Student: The target is the C-terminal domain-containing protein of the bacterial capsular polysaccharide assembling protein CapF.

Target sequence: MELNLPDDSTIYRRIERDSDKRGSIVSIVDHPIQNVSLIESNPGSHRSNHYHHKDFHFMYVLEGEIDYFFKPLDSENVSYFKVKQGETILSPPKEIHSCYFPVSTLLIVSSGFPRDQKTYEADTQRVEFINDSNVKDMIRKYGFN

Starting minibinder: DKEKEIQEAYINILFNNAKELIAEGSPNQAEQNAKLLERRLARVRKKAAEEGMTPLTEFLEKFLVESISYLKEAIRELREAQAQ

In silico complex, binder last:
């Protein structure tokens, strides 16, 4: 069975949890993965600005938040999510995405593929998308209620 | 059947995210989420046009149309309420 993932970036607000006197359990990822990384980002930093040919990433926000922008390869229809603490954003293959970190942010990132440099570079296509010159305008345009 | 359940679950995630945004009073953010469902509907219709309608694509089309229609009406109502 092939992995059946959404074709678009998807927020998982609350993944199954059990609660009792001992505490609670929250599932972060229920799909097959080969890597888990802890990624710390300073306020004002940017990550991604790329798409993956085959890999996918589940990015759980342990602390902080992400201003997350994405668009299809063949369209300029930009979409935006604010990914909040306790939520997970799925970045599927073949979708351009960008992460802006307005505050110090700590992510648990689960990847379908190993994250060695050779594997990562072979599967990643960099794209100019969100940077310091346009991020404020993009948040204003797509981030209002 | 398993494929149907997986696709249905993904549609429900998008749908419920949009509903939560409506409940939070964020119609523009909810509309952005509804557009993702419309994008998914377009892909289902393209597949049906290219390969023929199947029980799966028929179910997905109906489910997506109903979900999108609900969200559009709820967003319209939210905007109307906020304008008062």
């Amino acid at each position: 069975m092939e992995l059946n993932l959404p074709d678009d970036s998807t927020i998982y607000r609350r993944i199954e949890r059990d609660s009792d006197k001992r505490g609670s359990i929250v599932s972060i990822v229920d799909h097959p993965i080969q890597n888990v990384s802890l990624i710390e980002s300073n306020p004002g930093s940017h990550r991604s600005n790329h798409y993956h040919h085959k890999d996918f990433h589940f990015m759980y926000v342990l602390e902080g938040e992400i201003d997350y922008f994405f668009k299809p390869l063949d369209s300029e229809n930009v979409s935006y999510f604010k990914v909040k603490q306790g939520e997970t954003i799925l970045s599927p293959p073949k979708e351009i995405h960008s992460c802006y970190f307005p505050v110090s942010t700590l992510l648990i990132v689960s990847s379908g593929f190993p994250r060695d440099q050779k594997t990562y570079e072979a599967d990643t296509q960099r794209v100019e998308f969100i940077n310091d010159s346009n991020v404020k305008d993009m948040i204003r345009k797509y981030g209002f209620n | 059947d398993k494929e149907k359940e997986i696709q249905e679950a993904y549609i429900n995630i998008l749908f419920n995210n949009a509903k939560e945004l409506i409940a939070e009073g964020s119609p523009n953010q909810a509309e952005q989420n509804a557009k993702l469902l419309e994008r998914r509907l377009a892909r289902v219709r393209k597949k049906a046009a290219e390969e023929g309608m199947t029980p799966l694509t028929e179910f997905l089309e109906k489910f997506l149309v109903e979900s999108i229609s609900y969200l559009k009406e709820a967003i319209r109502e939210l905007r109307e309420a906020q304008a008062q």

Every structure and binding outcome here is a computer prediction, and none is a measurement.

What happens when the binder has Ile13 to Arg together with Arg40 to Gln?

Tutor: Ile13 rests against the target's Thr10 and Tyr12, while Arg40 only grazes its Pro6 and Asp7. The mutant ranks about level with the start, which remains the current lead. Arg13 keeps the same partners and Gln40 hydrogen-bonds to target Asp7, but binder Tyr10 trades target Asn4 and Leu5 for Thr10. The gains and losses may cancel.

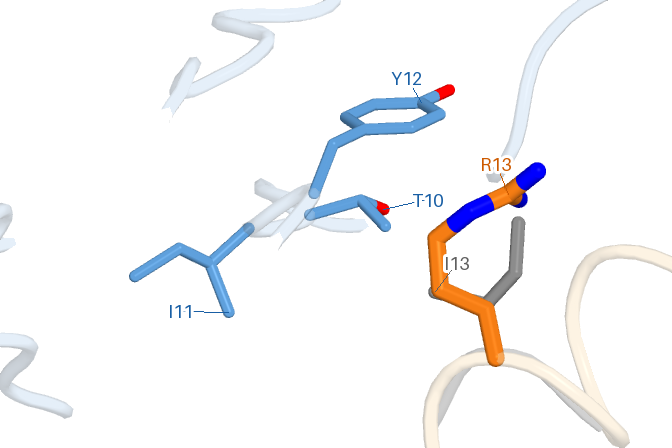
Ile13 to Arg, with the old side chain gray, the new one orange, and target Thr10, Ile11 and Tyr12 blue. Dashes in these pictures mark polar contacts in a single prediction; a bond that most other predictions lack is treated as absent in the text.

Student: And Ile13 to Arg alone, at that same contact with target Thr10 and Tyr12?

Tutor: It is predicted to bind worse. The mutant cannot be placed reliably on the target, so there are no contacts to explain why. The comparison suggests that Gln40 compensates for Arg13 in the double mutant.

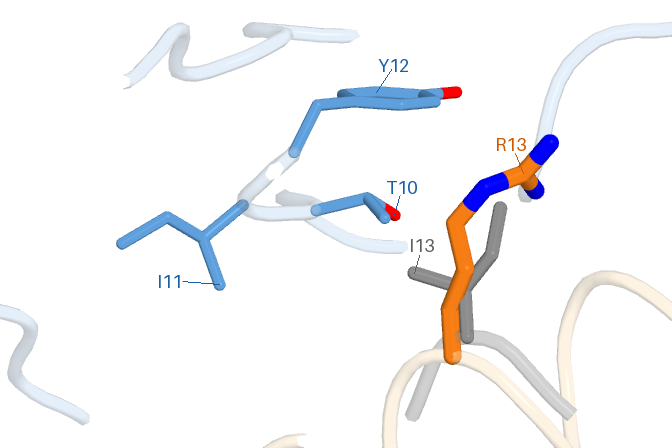
Ile13 to Arg beside target Thr10, Ile11 and Tyr12.

Student: What about Asn17 to Phe?

Tutor: Asn17, in the binder's first helix, hydrogen-bonds to the backbone of target Ile11. This mutant ranks lower. The ring lies against target Ile11, Arg13 and Phe81 but cannot make that bond, and the added packing apparently fails to replace it.

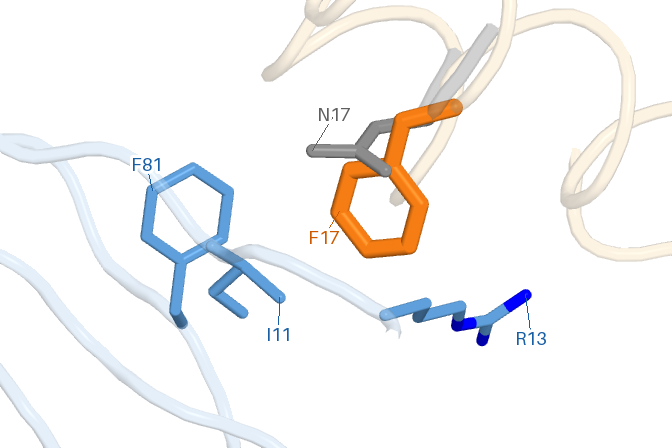
Asn17 to Phe among target Ile11, Arg13 and Phe81.

Student: How does Ser26 to Asp fare?

Tutor: Ser26 sits in the loop between the binder's helices, touching target Asn145. The swap comes out ahead in the prediction and gives us a new current lead. Asp26 forms a salt bridge with target Lys84, a charge pairing that probably drives the gain. Binder Asn28 lets go of target Asn145, while binder Gln29, Gln32 and Arg40 pick up the target's Lys82 backbone, Phe81 and Asp7, respectively.

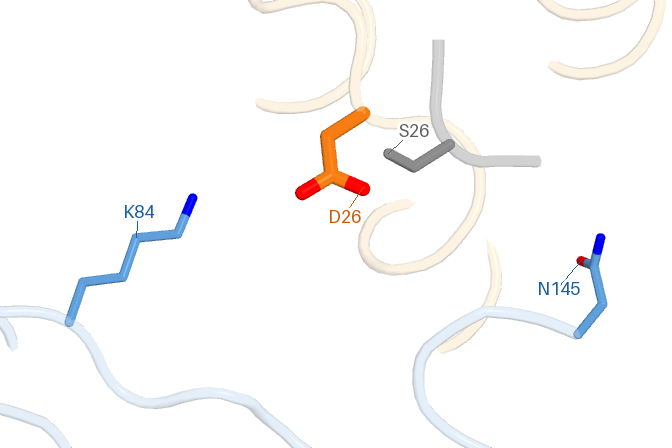
Ser26 to Asp near target Lys84 and Asn145.

Student: Suppose we add Asn17 to Asp and Asn33 to Thr?

Tutor: Asn17 bonds to the target's Ile11 backbone and touches its Arg13; Asn33, in the second helix, leans on target Phe81. The pair is a far poorer predicted binder, with no trustworthy bound arrangement. Aspartate lacks asparagine's hydrogen-bond donor, which may matter, but either swap could be responsible.

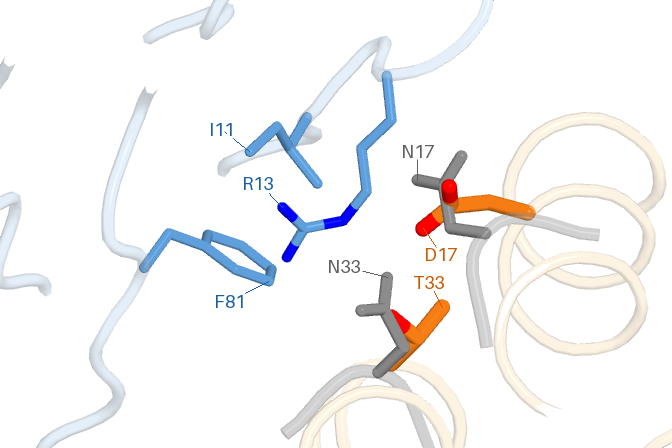
Asn17 to Asp and Asn33 to Thr, with target Ile11, Arg13 and Phe81.

Student: What does Ile13 to Arg do with Asp26 in place?

Tutor: Here Ile13 contacts target Tyr12. The mutant is inferior by the score. Arg13 reaches both Thr10 and Tyr12 on the target, while binder Asn28 loses target Phe144. The local contacts do not explain the drop.

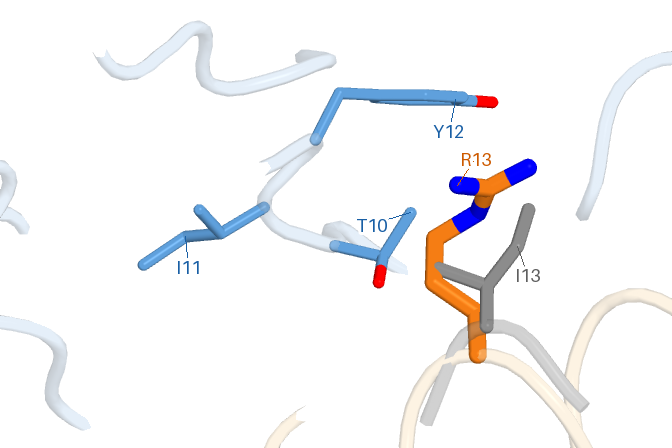
Ile13 to Arg alongside target Thr10, Ile11 and Tyr12.

Student: And Leu14 to Asn combined with Leu21 to Asp?

Tutor: Both are in the first helix, where Leu14 brushes target Thr10 and Leu21 lies against target Arg13. This mutant is predicted to bind better and becomes the current lead. Asn14 remains peripheral, whereas Asp21 makes a salt bridge with Arg13. Among other shifts, binder Glu24 pairs with target Lys84 and binder Arg40 releases target Asp7. Matching the target's positive charge is a plausible reason, though neither swap is tested alone.

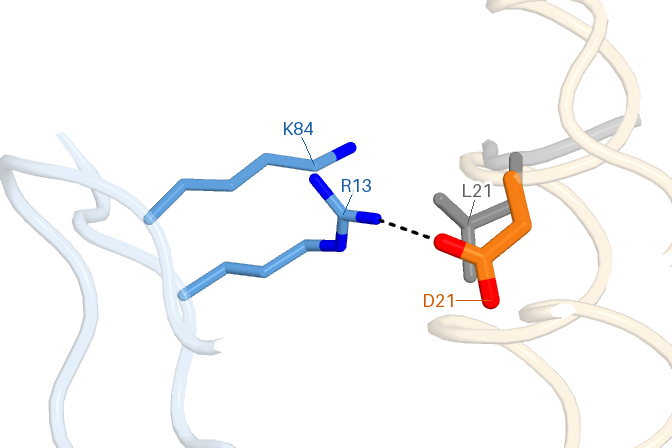
Leu21 to Asp with target Arg13 and Lys84.

Student: How does this current lead respond to Ile13 to Arg?

Tutor: Ile13 sits against target Thr10 and Tyr12, and the ranking hardly moves, so isoleucine stays. Arg13 touches the same residues, perhaps using the hydrocarbon part of its side chain. Its cost seems to depend on the rest of the binder.

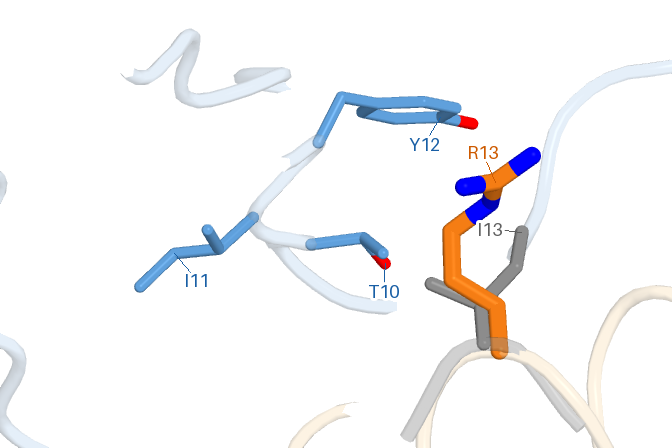
Ile13 to Arg, shown with target Thr10, Ile11 and Tyr12.

Student: What comes of Asn17 to Trp?

Tutor: Asn17 still holds the backbone of target Ile11. With tryptophan, the design ranks far lower, and no dependable complex emerges. A bulky ring probably cannot reproduce the small amide's close approach to the target strand.

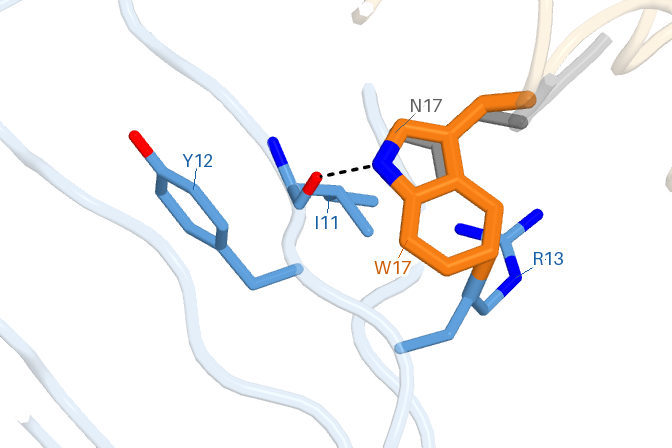
Asn17 to Trp near target Ile11, Tyr12 and Arg13.

Student: And Asn28 to Met?

Tutor: Asn28, early in the second helix, touches target Phe144. The prediction is essentially a tie, and the swap is not kept. Met28 settles against target Tyr80 and Gly143 instead, and binder Gln32 bonds to the backbone of target Tyr142. It looks like an even exchange.

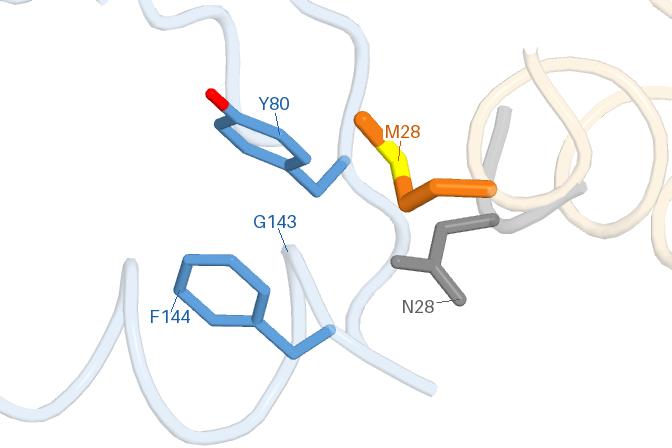
Asn28 to Met among target Tyr80, Gly143 and Phe144.

Student: What about a smaller side chain, Ile13 to Ser?

Tutor: Ile13 covers target Thr10 and Tyr12. Predicted binding is about the same, so the current lead stands. Serine only skims those residues, and binder Asp26 loses its bridge to target Lys84. The packing at position 13 seems to contribute little in this design.

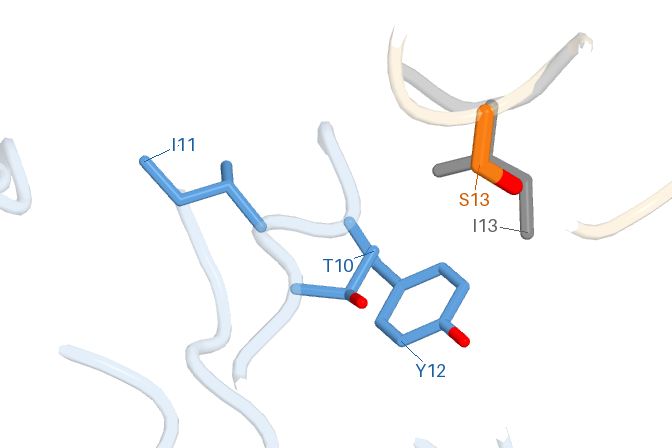
Ile13 to Ser beside target Thr10, Ile11 and Tyr12.

Student: How does Tyr10 to Leu compare?

Tutor: Tyr10, in the first helix, bonds to the backbone of target Asn4 and Leu5 and rests on Leu5 and Pro6. The mutant ranks roughly level and is set aside. Leu10 retains only Pro6, and binder Asp26 again parts from target Lys84. Tyrosine's bonds may be worth little because water can also satisfy that loop.

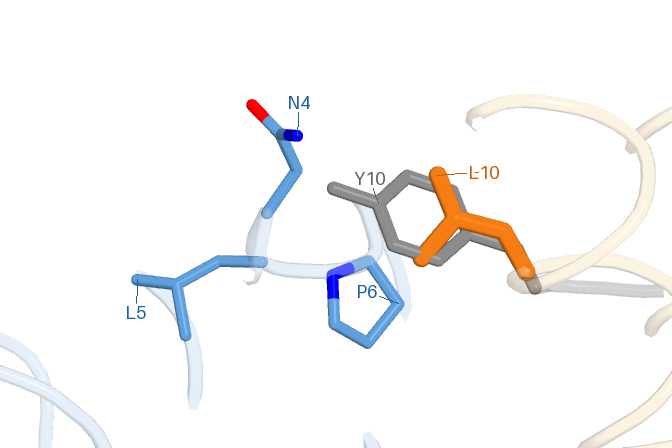
Tyr10 to Leu with target Asn4, Leu5 and Pro6.

Student: What if we reverse a charge with Arg39 to Asp?

Tutor: Arg39, in the second helix, forms a salt bridge with the target's Asp8, touches its Pro72, and hydrogen-bonds to its Ser79 and the Asn77 backbone. The mutant ranks higher and takes over as the current lead. Asp39 bonds to target Asn77, binder Lys35 now bonds to Ser79, and binder Arg40 and Asn17 regain target Asp7 and Arg13, respectively. Some packing on target Phe144 and Asp8 goes. The shorter side chain may let its neighbours find better partners.

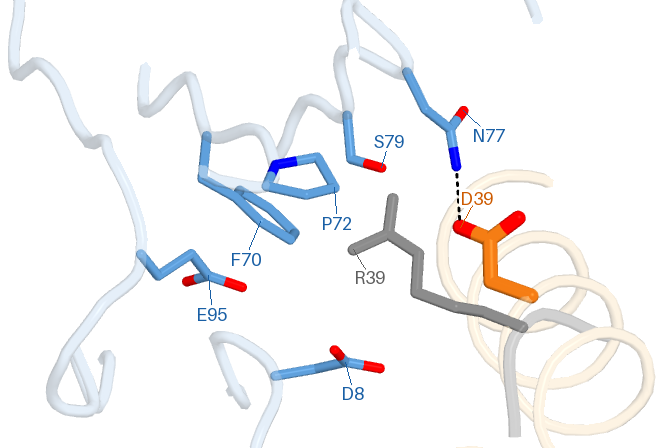
Arg39 to Asp, with target residues including Asp8, Pro72, Asn77 and Ser79.

Student: And from there, Asp39 to Gly?

Tutor: Asp39 has that hydrogen bond to target Asn77. Glycine comes out behind in the prediction. It makes no lasting contact, and binder Lys35 loses target Ser79. Those lost bonds, along with glycine's tendency to destabilize helices, could explain it.

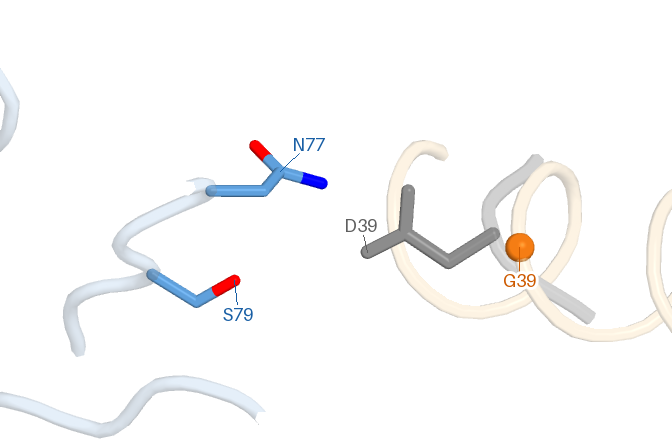
Asp39 to Gly near target Asn77 and Ser79.

Student: What about Asn17 to Val with Asp39 to Gln?

Tutor: Asn17 engages the target's Ile11 backbone and Arg13, and Asp39 its Asn77. This mutant is predicted to bind far worse, and its placement is uncertain. Valine's side chain cannot hydrogen-bond, which fits the other results at position 17, but Gln39 may share the blame.

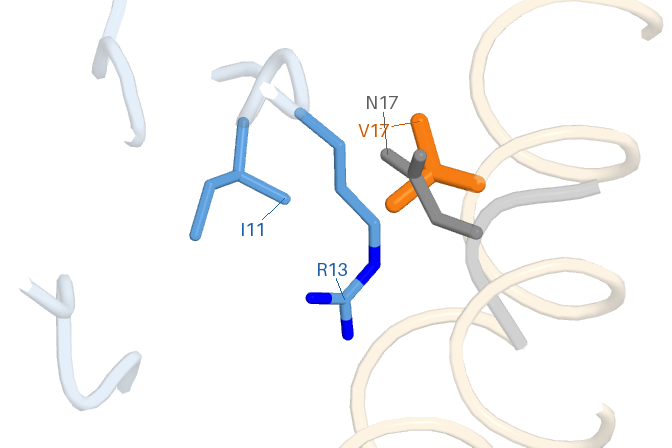
Asn17 to Val beside target Ile11 and Arg13.

Student: How do Tyr10 to Asn and Ile13 to Arg do together?

Tutor: Tyr10 lies along target Asn4, Leu5 and Pro6, bonding to the Leu5 backbone, and Ile13 meets target Thr10 and Tyr12. The ranking is little changed, so neither swap is carried forward. Asn10 hydrogen-bonds to target Asp7, and Arg13 touches target Pro6 and Thr10. Packing on target Phe144 grows, but binder Arg43 loses its bridges to target Asp7 and Asp8, possibly offsetting the gains.

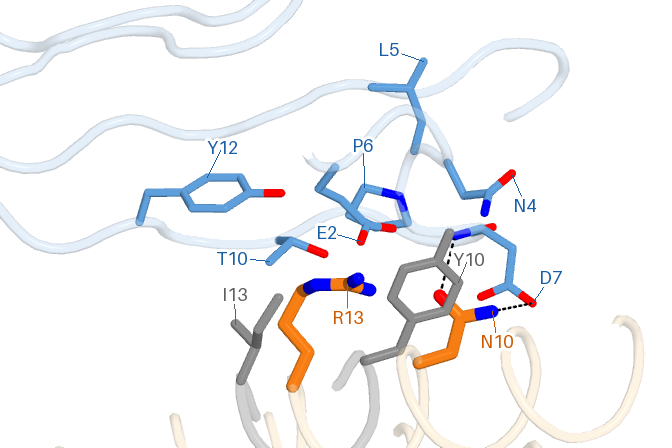
Tyr10 to Asn and Ile13 to Arg, with target residues including Asn4, Pro6, Asp7, Thr10 and Tyr12.

Student: And Leu36 to Tyr?

Tutor: Leu36, in the second helix, nestles against target Phe70 and Phe81. Tyrosine falls far behind in the prediction. It still touches both rings and adds hydrogen bonds to the target's Asp8 and Ser9 backbone. However, binder Gln32 loses Phe81, and the bridge from binder Glu24 to target Arg13 gives way to one from binder Glu20. The larger, more polar side chain may fit this hydrophobic patch poorly and shift the helices, though the contacts alone do not explain so large a drop.

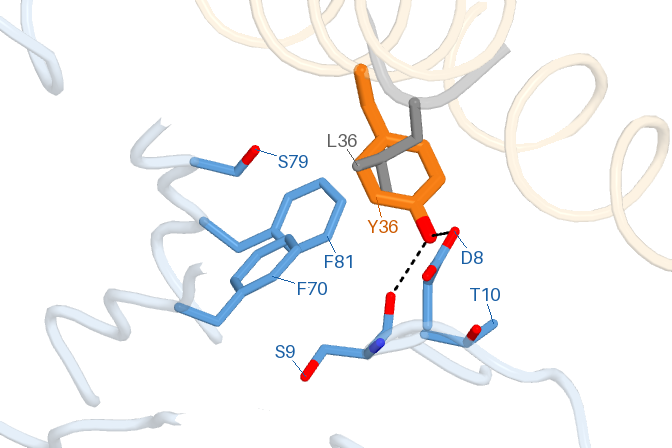
Leu36 to Tyr, with target residues including Asp8, Ser9, Phe70 and Phe81.

Student: Which design ranks highest overall?

Tutor: The one carrying Leu14 to Asn, Leu21 to Asp, Ser26 to Asp and Arg39 to Asp. It is a far better predicted binder than the start, and its interface is modelled with confidence.

Final sequence: DKEKEIQEAYININFNNAKEDIAEGDPNQAEQNAKLLEDRLARVRKKAAEEGMTPLTEFLEKFLVESISYLKEAIRELREAQAQ

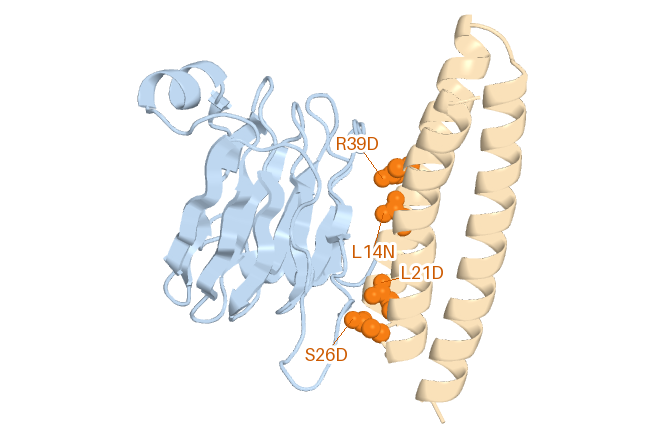
The final complex, with the target pale blue, the binder pale orange, and side chains that differ from the start as orange spheres.

Student: So what does this target want from a binder?

Tutor: The predictions favor asparagine at binder position 17, bonding to the backbone of target Ile11, and leucine at 36, against target Phe70 and Phe81. They also favor acidic side chains at 21 and 26, which join binder Glu24 in facing target Arg13 and Lys84, although Asp21 is only assessed together with Asn14. At 39 they prefer aspartate, bonding to target Asn77, over arginine or glycine.

In the modelled complex, binder Gln29 and Gln32 also bond to the target backbone, and binder Arg40 and Arg43 meet the target's acidic loop at Asp7 and Asp8, but no single swap tests their value. Binder positions 10 and 28 tolerate the alternatives tried, as does 13 in the later designs, though arginine there never brings a gain.

The predictions argue against replacing Asn17, enlarging Leu36 to tyrosine, or putting glycine at 39. Extra contacts do not guarantee better predicted binding: size, charge and hydrogen bonding need to suit the part of the target that each side chain faces.